The target is a bacterial 4Fe-4S ferredoxin-type domain-containing protein: MVMKKFPKITINEQWCKSCEICVEFCPKKVFDMGRFYPVVARPEDCIDCKLCEKLCPDFAITVTSPKET

The starting binder is an antibody Fv: VH: QVQLVQSGAEVKKPGSSVKVSCKASGGNFRRLLLHWVRQAPGQGLEWMGIIVILVDFAYYNQRFKGRVTITADESTSTAYMELSSLRSEDTAVYYCARFSGLGRSYGGGFVWGQGTLVTVSS VL: DIVMTQTPLSLSVTPGQPASISCRSSQSLLLSDGISLLHWYLQKPGQSPQLLIYEASNRFSGVPDRFSGSGSGTDFTLKISRVEAEDVGVYYCMQAFTVSKTFGQGTKLEIK

In silico complex, binder last:
Amino acid sequence: MVMKKFPKITINEQWCKSCEICVEFCPKKVFDMGRFYPVVARPEDCIDCKLCEKLCPDFAITVTSPKET
Amino acid sequence: QVQLVQSGAEVKKPGSSVKVSCKASGGNFRRLLLHWVRQAPGQGLEWMGIIVILVDFAYYNQRFKGRVTITADESTSTAYMELSSLRSEDTAVYYCARFSGLGRSYGGGFVWGQGTLVTVSS
Amino acid sequence: DIVMTQTPLSLSVTPGQPASISCRSSQSLLLSDGISLLHWYLQKPGQSPQLLIYEASNRFSGVPDRFSGSGSGTDFTLKISRVEAEDVGVYYCMQAFTVSKTFGQGTKLEIK
């Protein structure tokens, strides 16, 4: 497994209500708006700032910092 | 499709305030992100700020810091932009707008209100 | 703030002739997957702006194919292959890379 320098981002589809906050406010534009909820389009650009996790009013986004494995 | 309908034209004196309304229909108002943009006569477009309605959070162009307040009323599905300490150079058409993010936007896409002329004169 | 610079600021075109408008950003608008967050709007006289081109090169629904956008990163071009009378108005580029949107100065297109 190649060790990556970028975090793992998970979106809970059942909780997300499609408010577009993460798409608009991500400073690295990691997310696109999909048909029903956002998608993690550019995970390699994530800087682990956790802004999307903190701003999500539905608590639907989890950002896990990268680890060795 | 979201539609945005704004309040009517206003004439104001220097030093006063104006509050422009933007009523949204055809979407989930609470989940909207709404931008405000203005255009002085014969001039270009200037971004003023954005409101995140769900959490009542506004982010402003620093050029307007201290003079602009953007709010929303969920019970009437209406956003407001208030500009205080008006000057003659604040004469402009004020727009509320949605700008689509990356990918496809649900509940409005790319849409502009019809604009509200605010004239500041003695 | 990302500064957007358009050239020319005005353009007078004979109907049926091509037109070209340039837009330059002070910072790259390019994402890692090749998308450039640059949009083109047309504001016809007395109207709100309307979207023509999104993400540098994609025509919005209902926009005639005589309009095309090109460029990437910092340099972008809007072309009209054959100008028609209905194309009169002011063209703006807008960067959508940051939350705070910024626009070019506008290019006024007139029929000669």
């Amino acid at each position: 497994m190649v060790m990556k320098k970028f975090p793992k981002i998970t979106i809970n589809e059942q909780w997300c209500k499609s408010c577009e906050i993460c798409v608009e406010f991500c400073p690295k534009k990691v997310f696109d708006m999909g048909r029903f909820y956002p998608v993690v389009a550019r995970p390699e650009d994530c800087i682990d700032c956790k802004l999307c996790e903190k701003l999500c009013p539905d608590f639907a986004i989890t950002v896990t910092s990268p680890k060795e494995t | 499709q979201v539609q945005l309908v704004q309040s009517g034209a206003e004439v104001k004196k220097p030093g006063s305030s104006v509050k422009v309304s933007c009523k949204a229909s055809g979407g989930n108002f609470r989940r909207l992100l709404l931008h405000w943009v203005r255009q002085a006569p014969g001039q270009g477009l200037e971004w003023m700020g954005i409101i995140v309605i769900l959490v009542d959070f506004a982010y402003y162009n620093q050029r307007f810091k201290g003079r602009v307040t953007i709010t929303a009323d969920e019970s009437t599905s209406t956003a407001y932009m208030e500009l205080s300490s008006l000057r003659s150079e604040d004469t402009a058409v004020y727009y509320c707008a949605r700008f689509s993010g990356l990918g496809r936007s649900y509940g409005g896409g790319f849409v502009w209100g019809q604009g509200t002329l605010v004239t500041v004169s003695s | 703030d990302i500064v957007m610079t358009q050239t020319p600021l005005s353009l007078s075109v004979t109907p049926g002739q091509p037109a070209s408008i340039s837009c330059r950003s002070s910072q790259s608008l390019l994402l890692s997957d090749g998308i450039s967050l640059l949009h083109w709007y047309l504001q016809k006289p007395g109207q709100s702006p309307q979207l023509l081109i999104y993400e540098a090169s994609n025509r919005f629904s209902g926009v005639p194919d005589r309009f095309s956008g090109s460029g990437s990163g910092t340099d972008f071009t809007l072309k009209i292959s054959r100008v028609e009378a209905e194309d009169v108005g002011v063209y703006y580029c807008m960067q959508a890379f940051t939350v705070s949107k910024t626009f070019g100065q506008g290019t006024k297109l007139e029929i000669k």

Each chain is numbered sequentially. Binder residues are marked heavy or light, and all others belong to the target.

The site centres on a helix bearing Ile21, Glu24 and Phe25, covered by heavy Leu33, Ile50 and Val52. On one side, heavy Arg31 lies against Lys17 and Cys19 and forms a salt bridge with Asp58. On the other, CDR-L1 meets Lys29, Arg42 and Asp45, while CDR-H3 reaches Asp32 and Met33. All structures and outcomes here are computed predictions about the interface, not measurements.

## Round 1: Heavy 105 and light 97

Problem: What follows from changing heavy Ser105 to Arg and light Phe97 to Trp?

Solution: The pair ranks higher and becomes the baseline, the design that further edits build on. Heavy 105 gives up a faint contact with Met33, and light 97 only grazes Pro27 and Lys29 with either ring. Elsewhere, the backbone of heavy Gly101 gains a hydrogen bond to Glu20. These contacts explain little, and neither edit can take the credit alone.

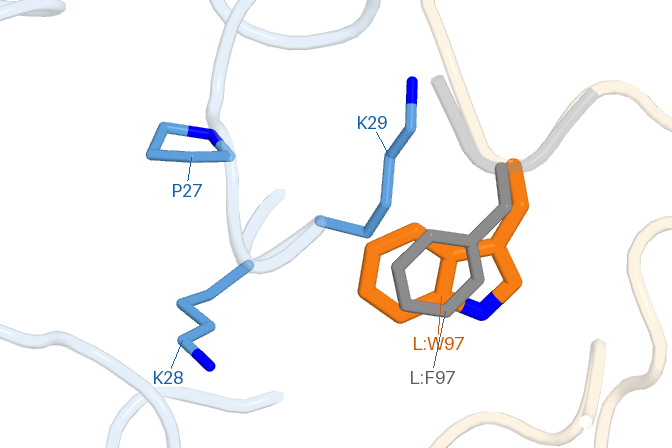
Light Phe97 to Trp beside Pro27, Lys28 and Lys29, with the old side chain gray, the new one orange and target residues blue. In every panel, a dashed line is a polar contact in that particular model; the description keeps to bonds found in a majority of the models.

## Round 2: Heavy 101

Problem: How does CDR-H3 take heavy Gly101 to Arg?

Solution: The edit is predicted to be advantageous and is kept. The backbone bond to Glu20 gives way to a glancing contact with Met33, and the binder shifts. Heavy Val52 gains Cys19, heavy Leu54 settles against Lys17 and Cys19, and heavy Arg31 loses its bridge to Asp58. The benefit may lie in this new seating, or in positive charge near an acidic surface.

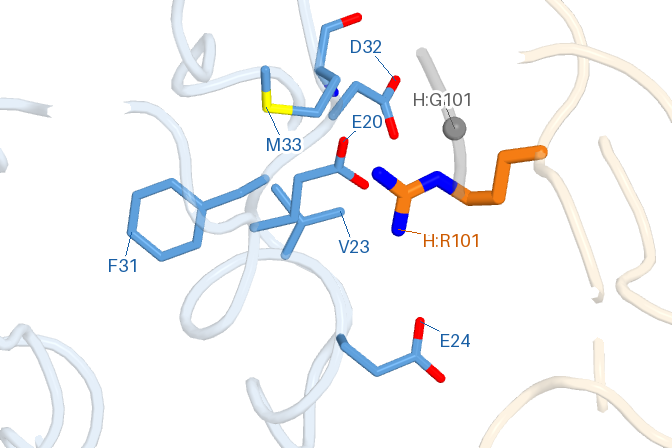
Heavy Gly101 to Arg, with Glu20, Glu24, Asp32 and Met33 among the target residues drawn.

## Round 3: Light 32

Problem: What does light Ser32 to Val do in CDR-L1?

Solution: It ranks far worse, so the baseline stands. Serine hydrogen-bonds to Asp45, whereas valine has no hydroxyl and rests against Arg42 instead. Heavy Val55 also loses Cys19, and heavy Phe57 loses Ile21. Nonpolar contact seems a poor substitute for that hydrogen bond.

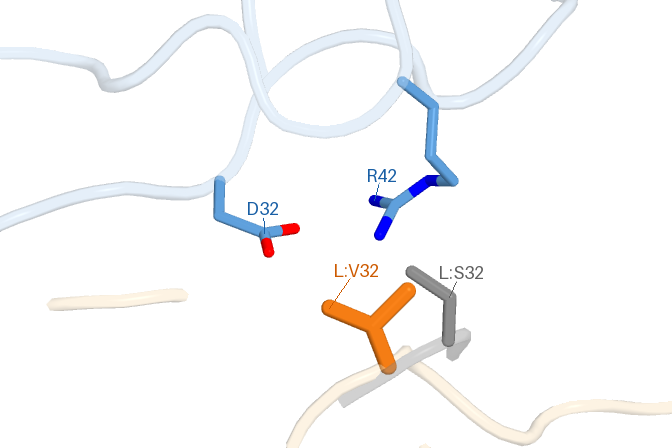
Light Ser32 to Val near Asp32 and Arg42, with the old binder overlaid on the new pose.

## Round 4: Heavy 52 and light 97

Problem: How do heavy Val52 to Ile and light Trp97 to Gln fare together?

Solution: The predicted effect is negative, and both are dropped. Heavy 52 keeps Ile21 but trades Cys19 for Phe25. In the current baseline, light Trp97 lies against Lys29 and bonds to it through its own backbone, while glutamine merely brushes it. The binder shifts, taking heavy Leu54 and Val55 off Cys19. Either edit could be responsible.

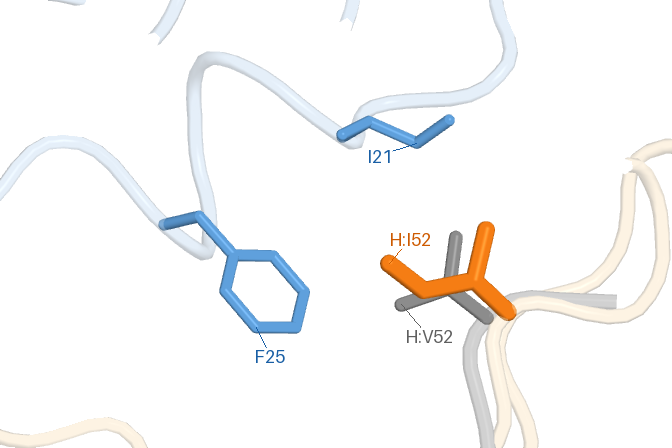
Heavy Val52 to Ile beside Ile21 and Phe25, with the old binder overlaid on the new pose.

## Round 5: Heavy 104

Problem: Where does heavy Arg104 to Tyr leave the design?

Solution: It ranks lower, and arginine stays. Arginine only skims Met33 and tyrosine finds no lasting partner, so direct contacts hardly explain the result. The binder does move, with heavy Leu54 leaving Lys17 and Cys19 and heavy Arg31 returning to Asp58. Perhaps the loop's charge helps set the orientation.

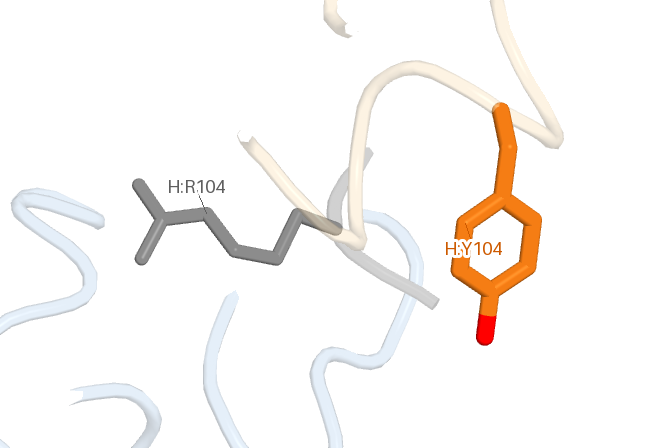
Heavy Arg104 to Tyr, with the old binder overlaid on the new pose and no target residue near enough to draw.

## Round 6: Heavy 33

Problem: What comes of heavy Leu33 to Ile in CDR-H1?

Solution: The edit is predicted to be tolerated, ranking about level, and the baseline keeps leucine. Both isomers sit against Glu20, which suggests that this contact is indifferent to where the side chain branches.

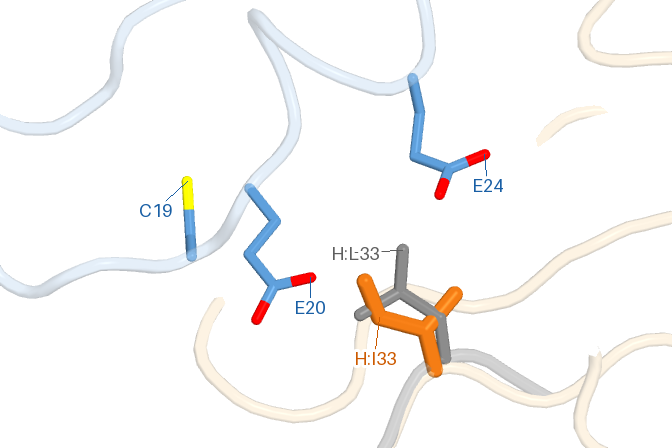
Heavy Leu33 to Ile beside Cys19, Glu20 and Glu24.

## Round 7: Heavy 101

Problem: What is the effect of heavy Arg101 to Met?

Solution: The design ranks worse and is set aside. The faint contact with Met33 disappears, and the pose changes, parting heavy Val52 from Cys19 and heavy Leu33 from Glu20. Methionine is long and flexible but neutral, so length alone apparently cannot replace arginine.

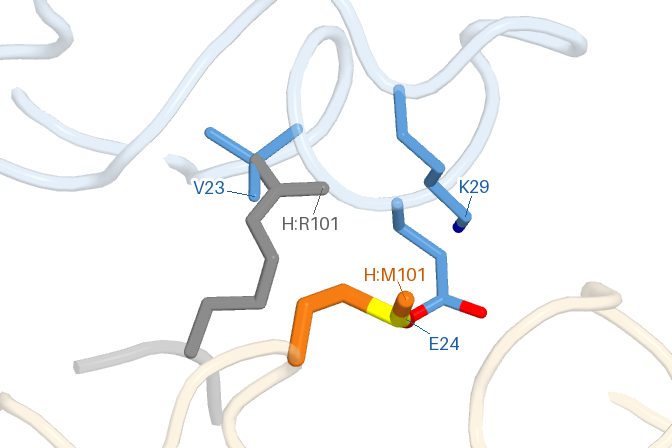
Heavy Arg101 to Met near Val23, Glu24 and Lys29, with the old binder overlaid on the new pose.

## Round 8: Light 97 and 99

Problem: How does CDR-L3 respond to light Trp97 to Phe with light Val99 to Ala?

Solution: The predicted effect is neutral, and the baseline is unchanged. Phenylalanine loses the backbone bond to Lys29 and only brushes Pro27, Lys28 and Lys29. Alanine reaches Glu24 and Phe25 as valine does. Both positions seem to allow a smaller hydrophobic residue, though opposing effects could be cancelling.

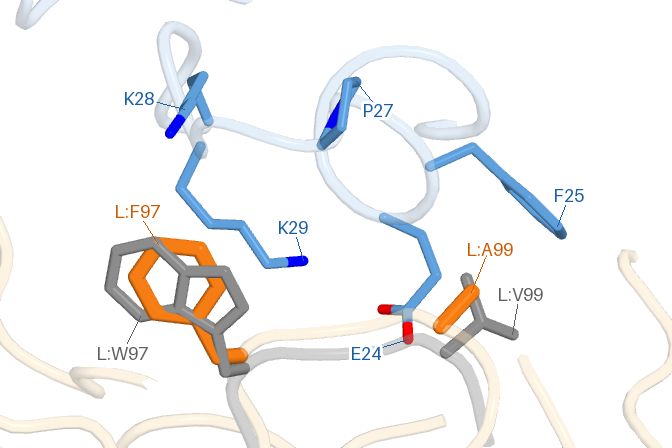
Light Trp97 to Phe and light Val99 to Ala beside Glu24, Phe25, Pro27, Lys28 and Lys29.

## Round 9: Heavy 101 and light 97

Problem: What if heavy Arg101 to Asn accompanies light Trp97 to Phe?

Solution: This pair is predicted to be damaging and is not kept. Heavy 101 moves from the edge of Met33 onto Val23, light 97 loses most of its contact with Lys29, and the shifted binder lifts heavy Val52 and Leu54 off Cys19. Rounds 7 and 8 cast suspicion on the loss of arginine, without proving it responsible.

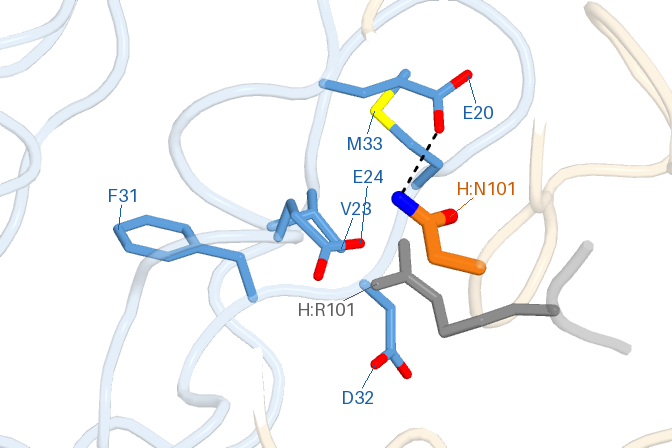
Heavy Arg101 to Asn, with Glu20, Val23, Asp32 and Met33 among the target residues drawn.

## Round 10: Heavy 31 and light 37

Problem: What results from heavy Arg31 to Leu plus light Leu37 to Gln?

Solution: The design ranks far lower, and neither edit survives. Heavy 31 exchanges a hydrogen bond to the Lys17 backbone for contact with Cys19. Light 37 loses Lys29, whose long hydrocarbon stem can suit a leucine. Both flanks of the site lose an interaction, and the two costs cannot be separated.

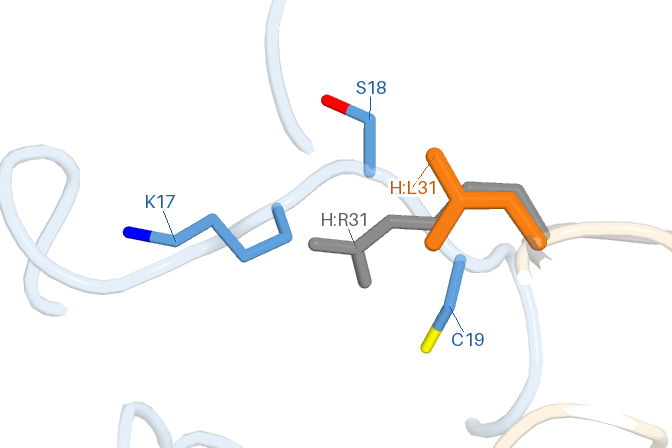
Heavy Arg31 to Leu beside Lys17, Ser18 and Cys19, with the old binder overlaid on the new pose.

## Round 11: Heavy 106 and 107

Problem: How do heavy Tyr106 to Arg and heavy Gly107 to Arg compare with the baseline?

Solution: They rank better and form the new baseline. Neither old residue has a stable target contact. Now heavy Arg106 lies against Met33, and heavy Arg107 makes a salt bridge with Asp32. These gains apparently outweigh any repulsion between heavy Arg107 and the target's nearby Arg42.

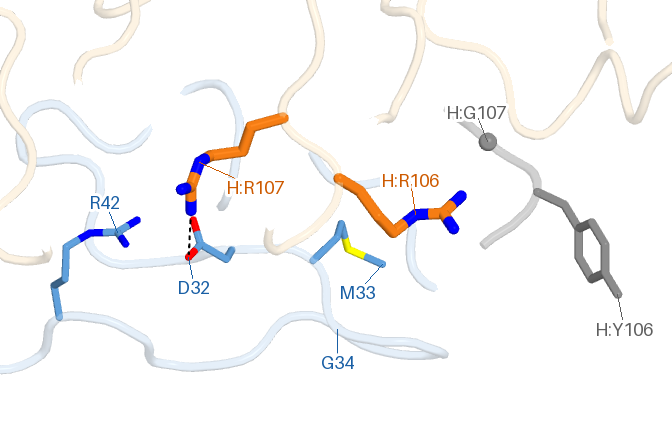
Heavy Tyr106 to Arg and heavy Gly107 to Arg near Asp32, Met33, Gly34 and Arg42, with the old binder overlaid on the new pose.

## Round 12: Light 37 and 98

Problem: What happens with light Leu37 to Asp and light Thr98 to Gly?

Solution: The predicted effect is strongly negative, so the baseline holds. Aspartate replaces packing against Lys29 with a salt bridge, and glycine grazes Glu24 where threonine has no steady partner. Heavy Val52 also loses Cys19. The bridge may not repay the cost of stripping water from the charges, or glycine may loosen CDR-L3.

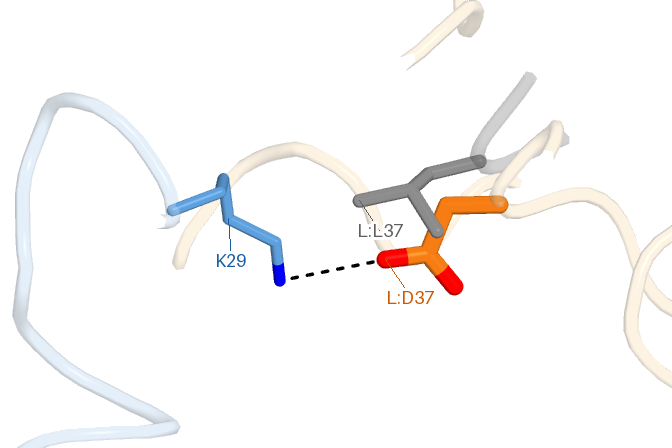
Light Leu37 to Asp beside Lys29.

## Round 13: Heavy 105 and light 97

Problem: What do heavy Arg105 to Ser and light Trp97 to Phe, the reverse of round 1, do now?

Solution: The reversal ranks far worse and is discarded. In this baseline, heavy Arg105 leans on Asp32, a contact serine lacks. Phenylalanine keeps Lys29 but loses Lys28 and the hydrogen bond to the Pro27 backbone, plausibly made by tryptophan's ring NH. The pose shifts too. The round 1 residues seem to matter more as their surroundings change.

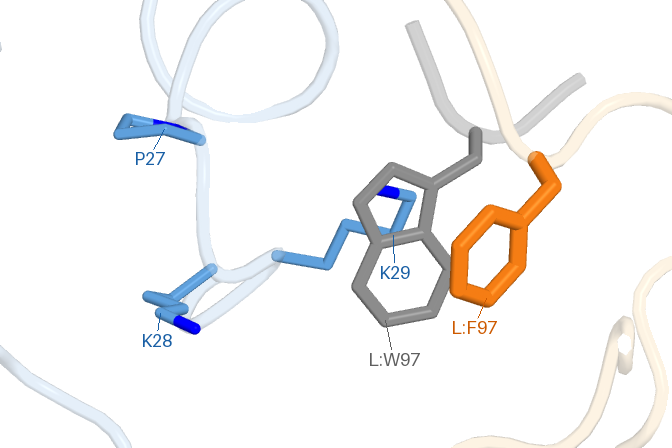
Light Trp97 to Phe beside Pro27, Lys28 and Lys29.

## Round 14: Heavy 101

Problem: How does heavy Arg101 to Pro fare?

Solution: It ranks lower, and arginine remains. By now heavy Arg101 forms a salt bridge with Glu20. Proline touches Glu20 and Met33 but offers no charge, while heavy Arg105 and Arg106 lose Asp32 and Met33 respectively. Its rigid ring may also reshape the loop.

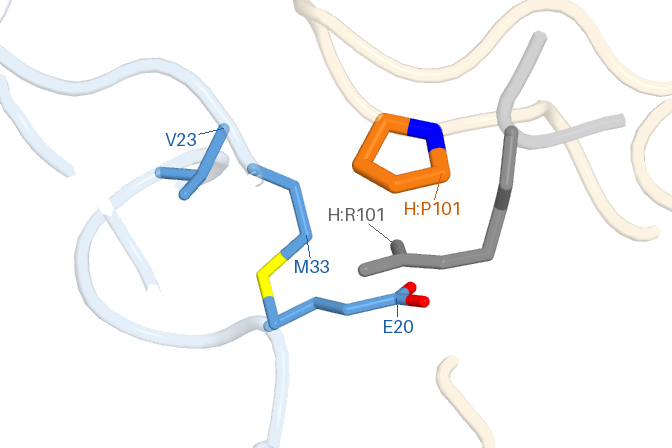
Heavy Arg101 to Pro near Glu20, Val23 and Met33, with the old binder overlaid on the new pose.

## Round 15: Heavy 52

Problem: What does heavy Val52 to Leu do in CDR-H2?

Solution: It is predicted to be highly damaging, and valine is retained. Like isoleucine earlier, leucine keeps Ile21 but swaps Cys19 for Phe25. Heavy Leu54 leaves Lys17 and Cys19, and heavy Arg31 returns to Asp58. One extra carbon appears enough to unseat this loop.

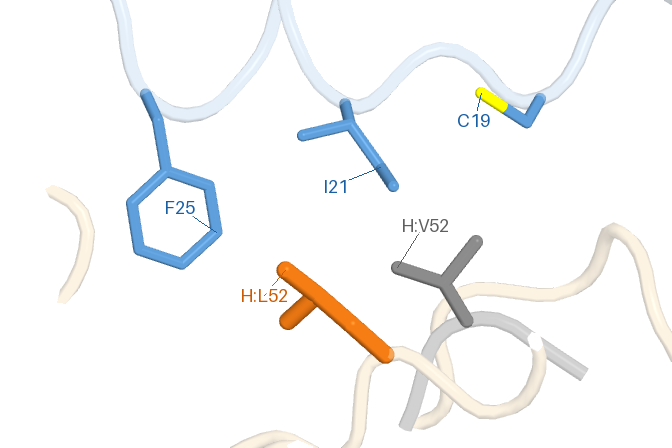
Heavy Val52 to Leu beside Cys19, Ile21 and Phe25.

## What the predictions favor

The best design comes from round 11 and ranks far above the start. It carries arginine at heavy 101, 105, 106 and 107, and tryptophan at light 97.

Its sequence is: VH: QVQLVQSGAEVKKPGSSVKVSCKASGGNFRRLLLHWVRQAPGQGLEWMGIIVILVDFAYYNQRFKGRVTITADESTSTAYMELSSLRSEDTAVYYCARFSRLGRRRRGGFVWGQGTLVTVSS VL: DIVMTQTPLSLSVTPGQPASISCRSSQSLLLSDGISLLHWYLQKPGQSPQLLIYEASNRFSGVPDRFSGSGSGTDFTLKISRVEAEDVGVYYCMQAWTVSKTFGQGTKLEIK

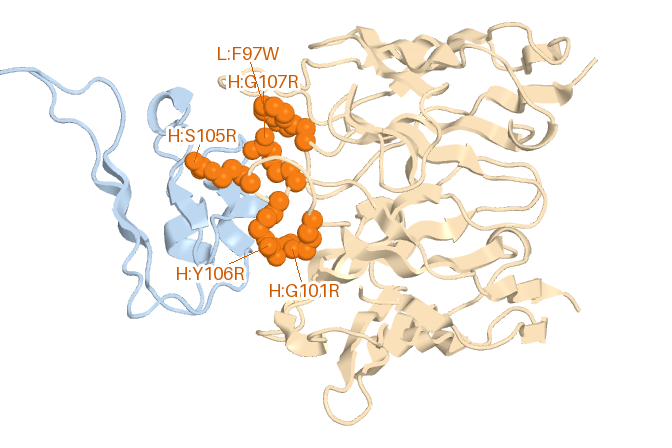
The whole final complex, with the target pale blue, the binder pale orange and side chains that differ from the start as orange spheres.

The predictions favor an arginine-rich CDR-H3, with heavy Arg101 at Glu20, heavy Arg105 and Arg107 at Asp32, and heavy Arg106 against Met33. Every variant that removes an arginine from this loop ranks lower, even at heavy 104, which scarcely meets the target.

They also favor a hydrophobic CDR-H2 over Cys19, Ile21 and Phe25, with a compact valine at heavy 52 alongside heavy Leu54, Val55 and Phe57. On the light chain, the preferred set is a hydroxyl at light 32 for Asp45, leucine at light 37 against Lys29, and tryptophan at light 97 along Pro27 to Lys29. Evidence for the last two comes only from paired edits.

The changes to avoid are extra bulk at heavy 52, valine at light 32 and, less certainly, polar residues at light 37. A salt bridge alone is no sign of progress: the one from heavy Arg31 to Asp58 reappears only in lower-ranking designs, while the favored pose has that arginine on the Lys17 backbone and CDR-H2 resting on Cys19.